Student: An arginine on one of the target's loops meets both chains of this antibody Fv. The target is a bacterial antibiotic biosynthesis monooxygenase.

Target sequence: MTRQHHHVTLTPQPDKIDEARELIMQCEERVSARRKENGPRSWFASFDPDRKQFHIEALFDNDAAVAFHQNNIKDIVGAFGTMMAARPETVIRHVICAAQPPSN

Starting Fv: VH: EVQLVESGGGLVQPGGSLRLSCAASGFTYGSDVDHWVRQAPGKGLEWVAYIVTGIGKTSYADSVKGRFTISADTSKNTAYLQMNSLRAEDTAVYYCARIDYGLLPKIGSDSSEDSDYWGQGTLVTVSS VL: DIQMTQSPSSLSASVGDRVTITCRASQSVSDFLAWYQQKPGKAPKLLIYSASKLQSGVPSRFSGSRSGTDFTLTISSLQPEDFATYYCQQRYDGILTFGQGTKVEIK

Here is the predicted structure of the unmutated complex.
Amino acid sequence: MTRQHHHVTLTPQPDKIDEARELIMQCEERVSARRKENGPRSWFASFDPDRKQFHIEALFDNDAAVAFHQNNIKDIVGAFGTMMAARPETVIRHVICAAQPPSN
Amino acid sequence: EVQLVESGGGLVQPGGSLRLSCAASGFTYGSDVDHWVRQAPGKGLEWVAYIVTGIGKTSYADSVKGRFTISADTSKNTAYLQMNSLRAEDTAVYYCARIDYGLLPKIGSDSSEDSDYWGQGTLVTVSS
Amino acid sequence: DIQMTQSPSSLSASVGDRVTITCRASQSVSDFLAWYQQKPGKAPKLLIYSASKLQSGVPSRFSGSRSGTDFTLTISSLQPEDFATYYCQQRYDGILTFGQGTKVEIK
Repeated sequence: MTRQHHHVTLTPQPDKIDEARELIMQCEERVSARRKENGPRSWFASFDPDRKQFHIEALFDNDAAVAFHQNNIKDIVGAFGTMMAARPETVIRHVICAAQPPSN
Repeated sequence: EVQLVESGGGLVQPGGSLRLSCAASGFTYGSDVDHWVRQAPGKGLEWVAYIVTGIGKTSYADSVKGRFTISADTSKNTAYLQMNSLRAEDTAVYYCARIDYGLLPKIGSDSSEDSDYWGQGTLVTVSS
Repeated sequence: DIQMTQSPSSLSASVGDRVTITCRASQSVSDFLAWYQQKPGKAPKLLIYSASKLQSGVPSRFSGSRSGTDFTLTISSLQPEDFATYYCQQRYDGILTFGQGTKVEIK
């Protein structure tokens, strides 16, 4: 059983950055609303102002958590298909360690 | 397996209305956008409209703006195209297409690919 | 608005020939370009996505390439079943803009 780290890079078109930010915030709302059911253990997004790129970092316990998350946000992700300047990139790594507070 | 079936085409007089349906069945994964694309007899493909189902974001070709309305019923996995004020130049085979832009990787992989599904088309004829 | 200019409008070739179809975008569309094959009476079929990536189940004789705003579909060795009309399609701005099409006829 291998935990996964997903790193997503989103490069919106220049005139779509604010719209993309709003959609990312809606994704966070969905993740937060269902965090006790399944999905990522942690999920955060940041913006690189020099490259005009968003970075999303998420940790998943297994493929089932990934599938739950994808289903939870898929219609929002569809909207990104209308505004990207480059294809989103996803890099998946195996977690070897993490210094995070334990779940209560 | 995903299958798209258009219905609602037919013969209509100029100024008339028709409602097209695109019913999807089977499993789909990833994110997708529902499109209508038309092809006039002997002509090329022309995009008509899209809807991002679930959030309701829409867009229309200039040639149909104000006359056509795309909508979806996610509980029925069906997209609709309401066509009003029809003109002779709207005569075409209308295809629905569901396009997944490959934005979510496949489970168990970091790779993704675009996919699309097209219906068989439904003929709309606008003639006196 | 993004315009797609496709050429040639038609061509005739023999089985085994190398066929090249080109498409030019009026502005950058990044790699958000697809190639479709359409046979008479049928819906279009996706061949190439992301400018150069082959769709699953499509024969390897089909390939796509990009140089800036110029895109190329190549059929390395034409087969009788490749008689069809081919379309490029951009999807950069979320809408679908098709080229005018290229009818490929087998001699």

How is that arginine held?

Tutor: Numbering sequentially along each chain, it is Arg87. It forms a salt bridge with heavy-chain Asp114 and lies against light-chain Phe32, while the heavy-chain CDR-H3 loop stretches over the neighbouring helices. All structures and binding changes here are computed predictions, not measurements.

Student: The starting design is the current lead, then. Light-chain Phe32 touches the target's Met84, Ala86 and Arg87. What does F32W do?

Tutor: It is predicted to be harmless, and the lead stays. Tryptophan keeps only Arg87, so the larger ring seems to offer nothing extra.

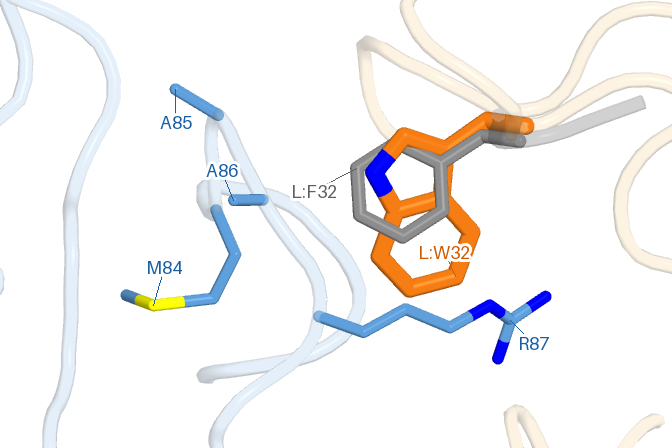
Light-chain F32W beside target Met84, Ala86 and Arg87, with the old side chain gray, the new one orange and target residues blue. Here and below, any dashes link polar atoms that lie close in one sampled model; only those that persist from model to model count as bonds in the text.

Student: What about heavy-chain I107V with light-chain Y92W? Ile107 rests on the target's Asp63, Val66 and Ala67, and Tyr92 on its Gln13 and Ala85.

Tutor: The modelled interaction holds level, so neither is kept. Both retain their partners, probably because they resemble what they replace. Tryptophan adds a hydrogen bond to the Ala85 backbone, but light-chain Ser30 loses its own.

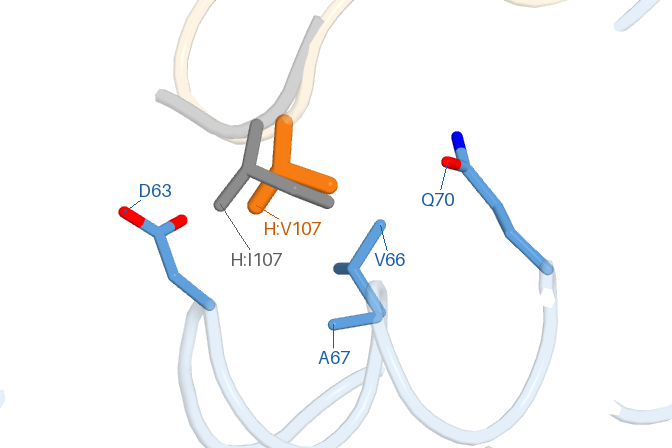
Heavy-chain I107V with target Asp63, Val66, Ala67 and Gln70.

Student: Light-chain Gly94 only grazes the target's Gly81 and Thr82. How does G94P fare?

Tutor: There is no predicted gain or loss. Proline settles against Thr82, while heavy-chain Tyr50 and Lys57 lose their packing and hydrogen bond there, an apparently even trade.

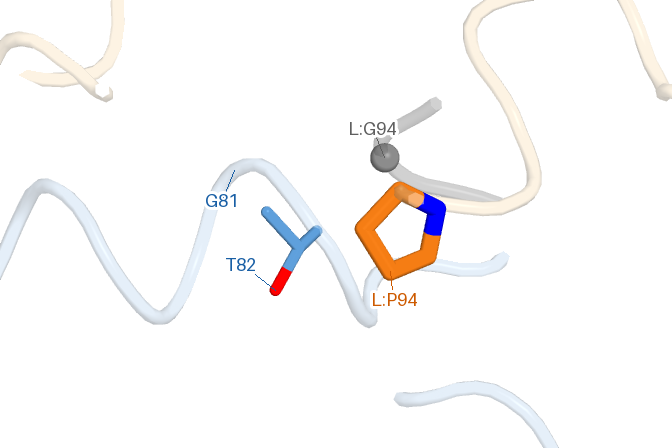
Light-chain G94P with target Gly81 and Thr82.

Student: Take heavy-chain L104Y with light-chain S30N. Leu104 lies along the target's Gln70, Lys74 and Val77, and Ser30 hydrogen-bonds to the backbone of its Ala85.

Tutor: This variant is about as likely to bind, by the model, and is set aside. Tyrosine retains only Gln70, while asparagine preserves the hydrogen bond, as a small polar side chain can.

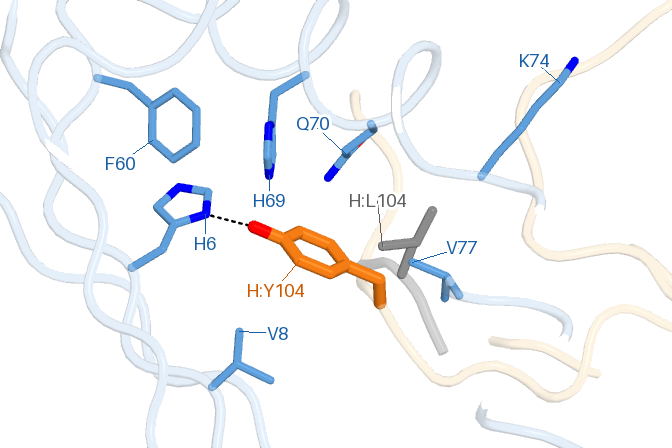
Heavy-chain L104Y with target residues including Gln70, Lys74 and Val77.

Student: Heavy-chain Leu103 sits against the target's Val77, Phe80 and Pro88. What happens with L103F?

Tutor: The modelled interface improves, making this the current lead. Phenylalanine gives up Val77, keeps Phe80 and Pro88, and reaches Gly81 and Met84. It probably covers this hydrophobic patch more fully.

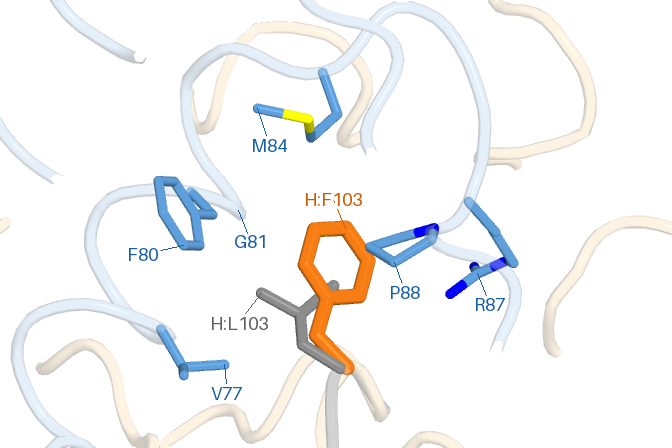
Heavy-chain L103F with target Val77, Phe80, Gly81, Met84 and Pro88.

Student: And heavy-chain L104I, where leucine meets the target's Gln70, Lys74 and Val77?

Tutor: The prediction hardly moves, so leucine stays. Its isomer touches the same residues, suggesting that either shape suits valine and the carbon stretches of those polar side chains.

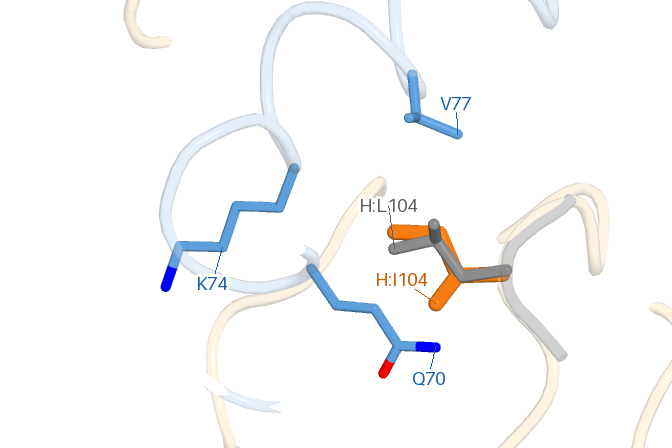
Heavy-chain L104I with target Gln70, Lys74 and Val77.

Student: Heavy-chain Phe103 now covers the target's Phe80, Gly81, Met84 and Pro88. What does F103M do?

Tutor: The modelled interaction is essentially unchanged, and phenylalanine remains. Methionine trades Met84 for Val77 and holds the rest, so hydrophobic reach may matter more than a ring.

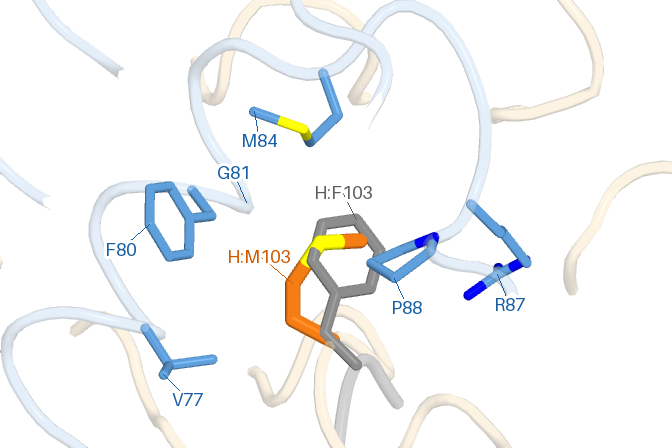
Heavy-chain F103M with target Val77, Phe80, Gly81, Met84 and Pro88.

Student: In the current lead, heavy-chain Val33 touches the target's Gly78. How about V33I?

Tutor: That brings a predicted gain and is carried forward. Isoleucine contacts Gly81 instead, and its extra carbon may fill space over the helix where glycine has no side chain. Heavy-chain Lys57 also moves away from the target's like-charged Lys16, which could contribute.

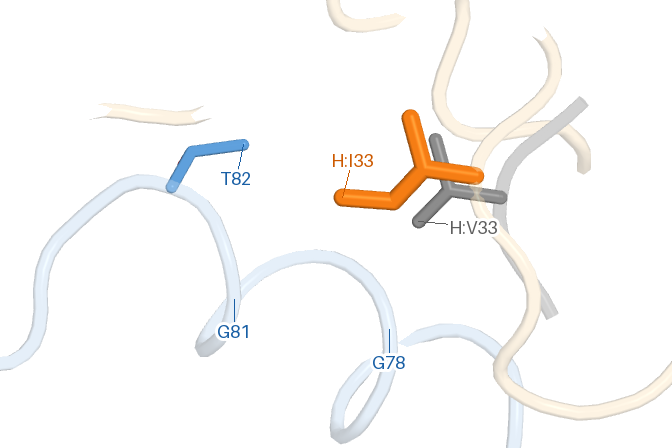
Heavy-chain V33I with target Gly78, Gly81 and Thr82.

Student: Heavy-chain Asp114 pairs with the target's Arg87. What comes of D114E?

Tutor: The swap is neutral in the model and is not kept. Glutamate makes the same salt bridge, so charge seems to count more than length.

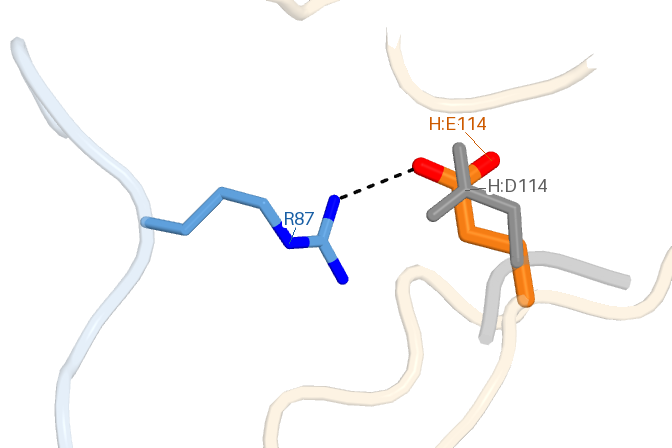
Heavy-chain D114E with target Arg87.

Student: Light-chain Asp93 just brushes the target's Gln13 and Thr82. What about D93N?

Tutor: The modelled interface neither improves nor deteriorates, so the lead stands. Asparagine also skims Gly81 but remains peripheral, where the charge presumably matters little.

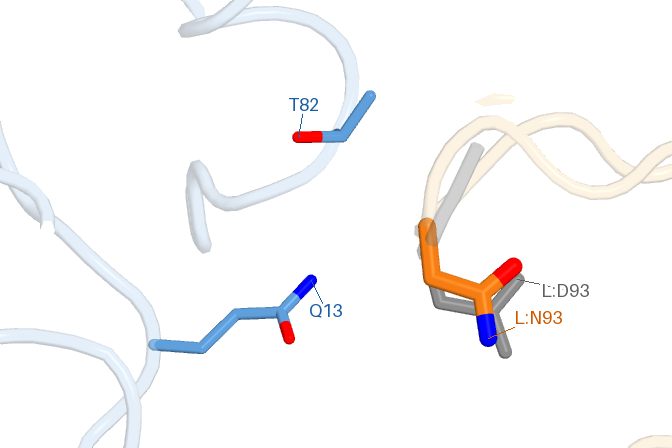
Light-chain D93N with target Gln13 and Thr82.

Student: What does heavy-chain L104F do to leucine's fit against the target's Gln70, Lys74 and Val77?

Tutor: The modelled interaction gets weaker, and the swap is dropped. Phenylalanine keeps those partners and adds Ile73, but heavy-chain Val52 and Ile55 lose the target's Gly78 and Asp75. The ring may shift the antibody, although tyrosine was tolerated in an earlier paired variant, so bulk alone does not explain it.

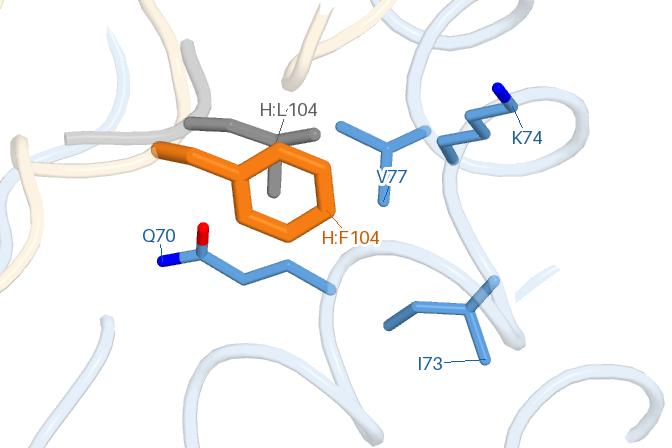
Heavy-chain L104F with target Gln70, Ile73, Lys74 and Val77.

Student: Consider heavy-chain Y29R with light-chain Y92S. Tyr29 hydrogen-bonds through its backbone to the target's Lys74. Tyr92 does likewise to Gln13, and leans on Gln13 and Ala85.

Tutor: Together they are predicted to be helpful, and both enter the current lead. Arginine hydrogen-bonds to Gln70, while serine keeps just the backbone bond to Gln13. Light-chain Gly94 gains a backbone-to-backbone hydrogen bond with the target's Gly81. The smaller serine may let its loop settle closer, but neither swap can be credited alone.

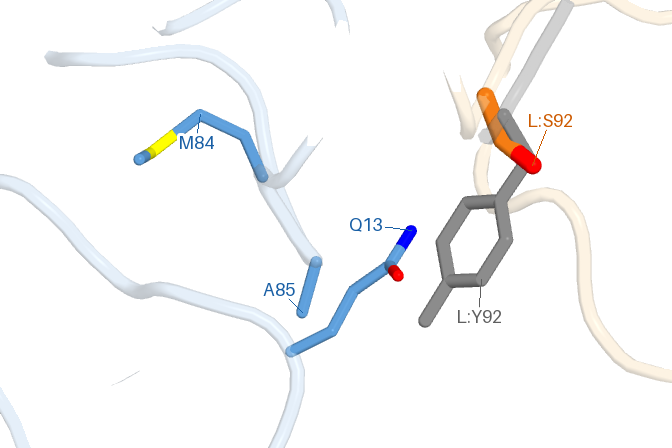
Light-chain Y92S with target Gln13, Met84 and Ala85.

Student: Light-chain Asp93 is now in faint contact with the target's Gln13, Gly81 and Thr82. And D93G?

Tutor: It is predicted to make little difference, so aspartate stays. Glycine skims the same residues plus Met83, again suggesting that this side chain contributes little.

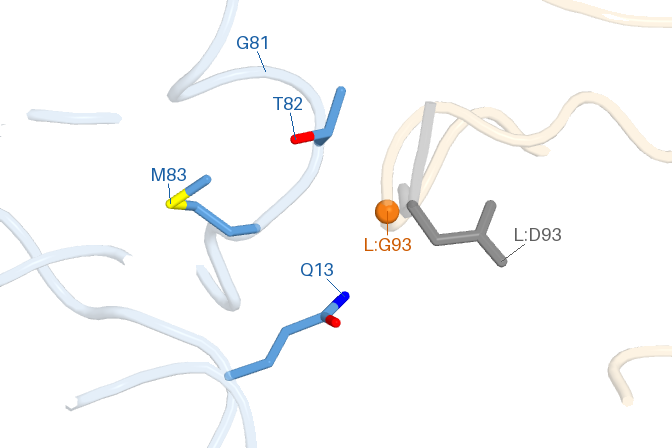
Light-chain D93G with target Gln13, Gly81, Thr82 and Met83.

Student: How about heavy-chain P105N with light-chain F32T? Pro105 rests on the target's Thr90 and bonds through its backbone to Gln70, while Phe32 covers Met84, Ala86 and Arg87.

Tutor: The predicted loss is large, and both are discarded. Asparagine keeps the backbone bond but loses Thr90, and threonine makes no lasting contact. Lost packing at either place could be responsible.

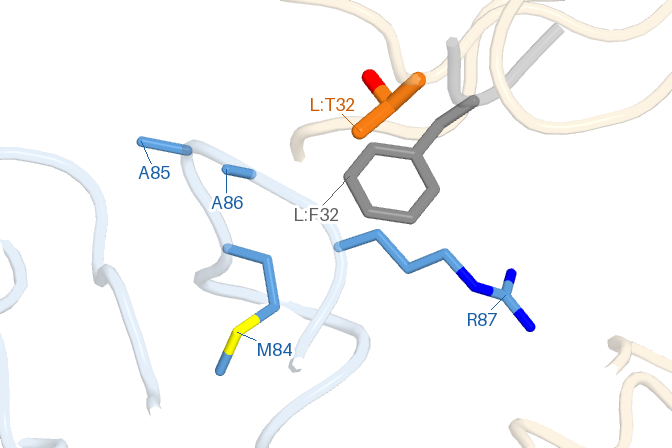
Light-chain F32T with target Met84, Ala85, Ala86 and Arg87.

Student: Heavy-chain Ile107 lies on the target's Asp63, Val66 and Ala67. What does I107H do?

Tutor: That variant is far less likely to bind, by the model, and the lead is unchanged. Histidine finds no stable partner, and heavy-chain Arg29, Ser31 and Val52 lose contacts too. A polar ring probably suits this spot poorly, whereas valine preserved the packing.

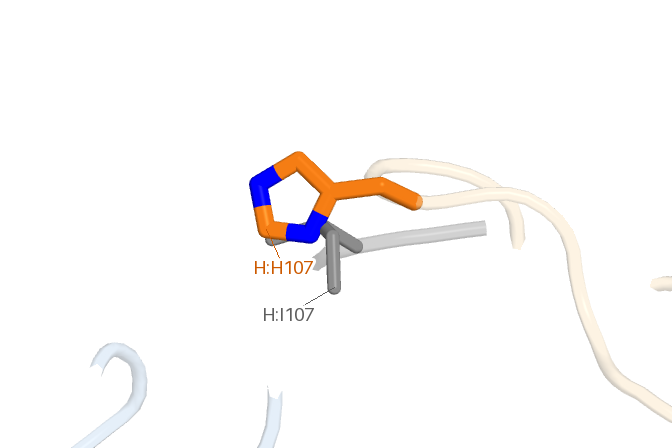
Heavy-chain I107H, with the old binder laid onto the new pose and no target residue close enough to be drawn.

Student: Light-chain Gly94 has its backbone bond to the target's Gly81. What happens with G94Y?

Tutor: The modelled interface deteriorates sharply, so glycine stays. Tyrosine hydrogen-bonds to the Gly78 backbone and presses on Gly78, Gly81 and Thr82. However, the original bond disappears, and heavy-chain Tyr50 and Val52 lose the target's Thr82 and Ala79. The ring likely crowds a space that tolerated the compact proline in an earlier lead.

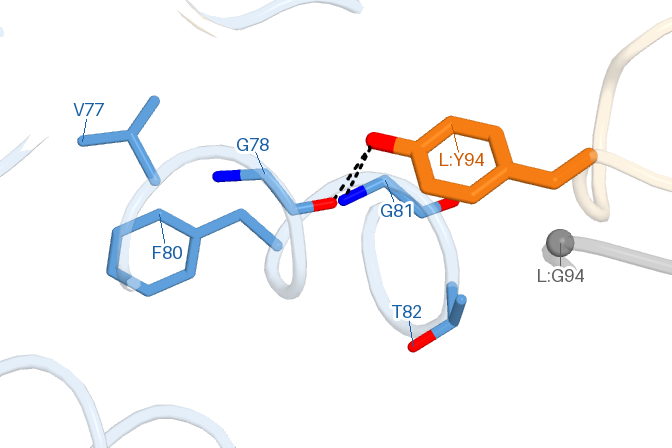
Light-chain G94Y with target Gly78, Gly81 and Thr82.

Student: And heavy-chain P105Y alone, replacing the proline that meets the target's Gln70 and Thr90?

Tutor: It is predicted to be very harmful and is not kept. Tyrosine only grazes Gln70, and heavy-chain Tyr101 loses its backbone bond to the target's Arg87. Proline may both fit against Thr90 and hold CDR-H3 in shape, which would also fit the asparagine variant.

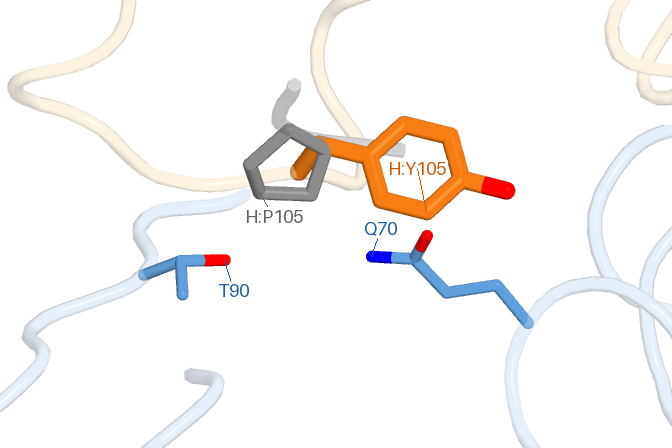
Heavy-chain P105Y with target Gln70 and Thr90.

Student: Which design comes out best overall?

Tutor: The one with heavy-chain Y29R, V33I and L103F and light-chain Y92S. Its modelled interaction is much stronger than the starting design's, and the interface is predicted with confidence.

Final Fv: VH: EVQLVESGGGLVQPGGSLRLSCAASGFTRGSDIDHWVRQAPGKGLEWVAYIVTGIGKTSYADSVKGRFTISADTSKNTAYLQMNSLRAEDTAVYYCARIDYGFLPKIGSDSSEDSDYWGQGTLVTVSS VL: DIQMTQSPSSLSASVGDRVTITCRASQSVSDFLAWYQQKPGKAPKLLIYSASKLQSGVPSRFSGSRSGTDFTLTISSLQPEDFATYYCQQRSDGILTFGQGTKVEIK

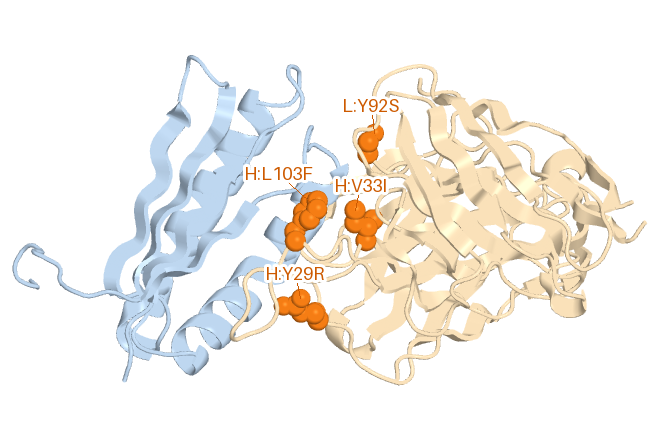
The whole final complex, with the target pale blue, the binder pale orange and side chains that differ from the start as orange spheres.

Student: So what does this target want from a binder?

Tutor: The predictions favor a hydrophobic CDR-H3. On the heavy chain, that means phenylalanine or methionine at 103 over the target's Phe80 and Pro88, leucine or isoleucine at 104, proline at 105, and isoleucine or perhaps valine at 107. Heavy-chain Ile33 suits the target's Gly81, and heavy-chain Arg29 with light-chain Ser92 is favored as a pair.

Around the target's Arg87, they support an acidic residue at heavy-chain 114 and an aromatic one at light-chain 32. Light-chain 94 should stay compact, while 93 is permissive.

They disfavor phenylalanine at heavy-chain 104, tyrosine at 105, histidine at 107, tyrosine at light-chain 94, and heavy-chain P105N combined with light-chain F32T. Extra contacts from a large side chain appear to be poor value when its neighbours lose theirs.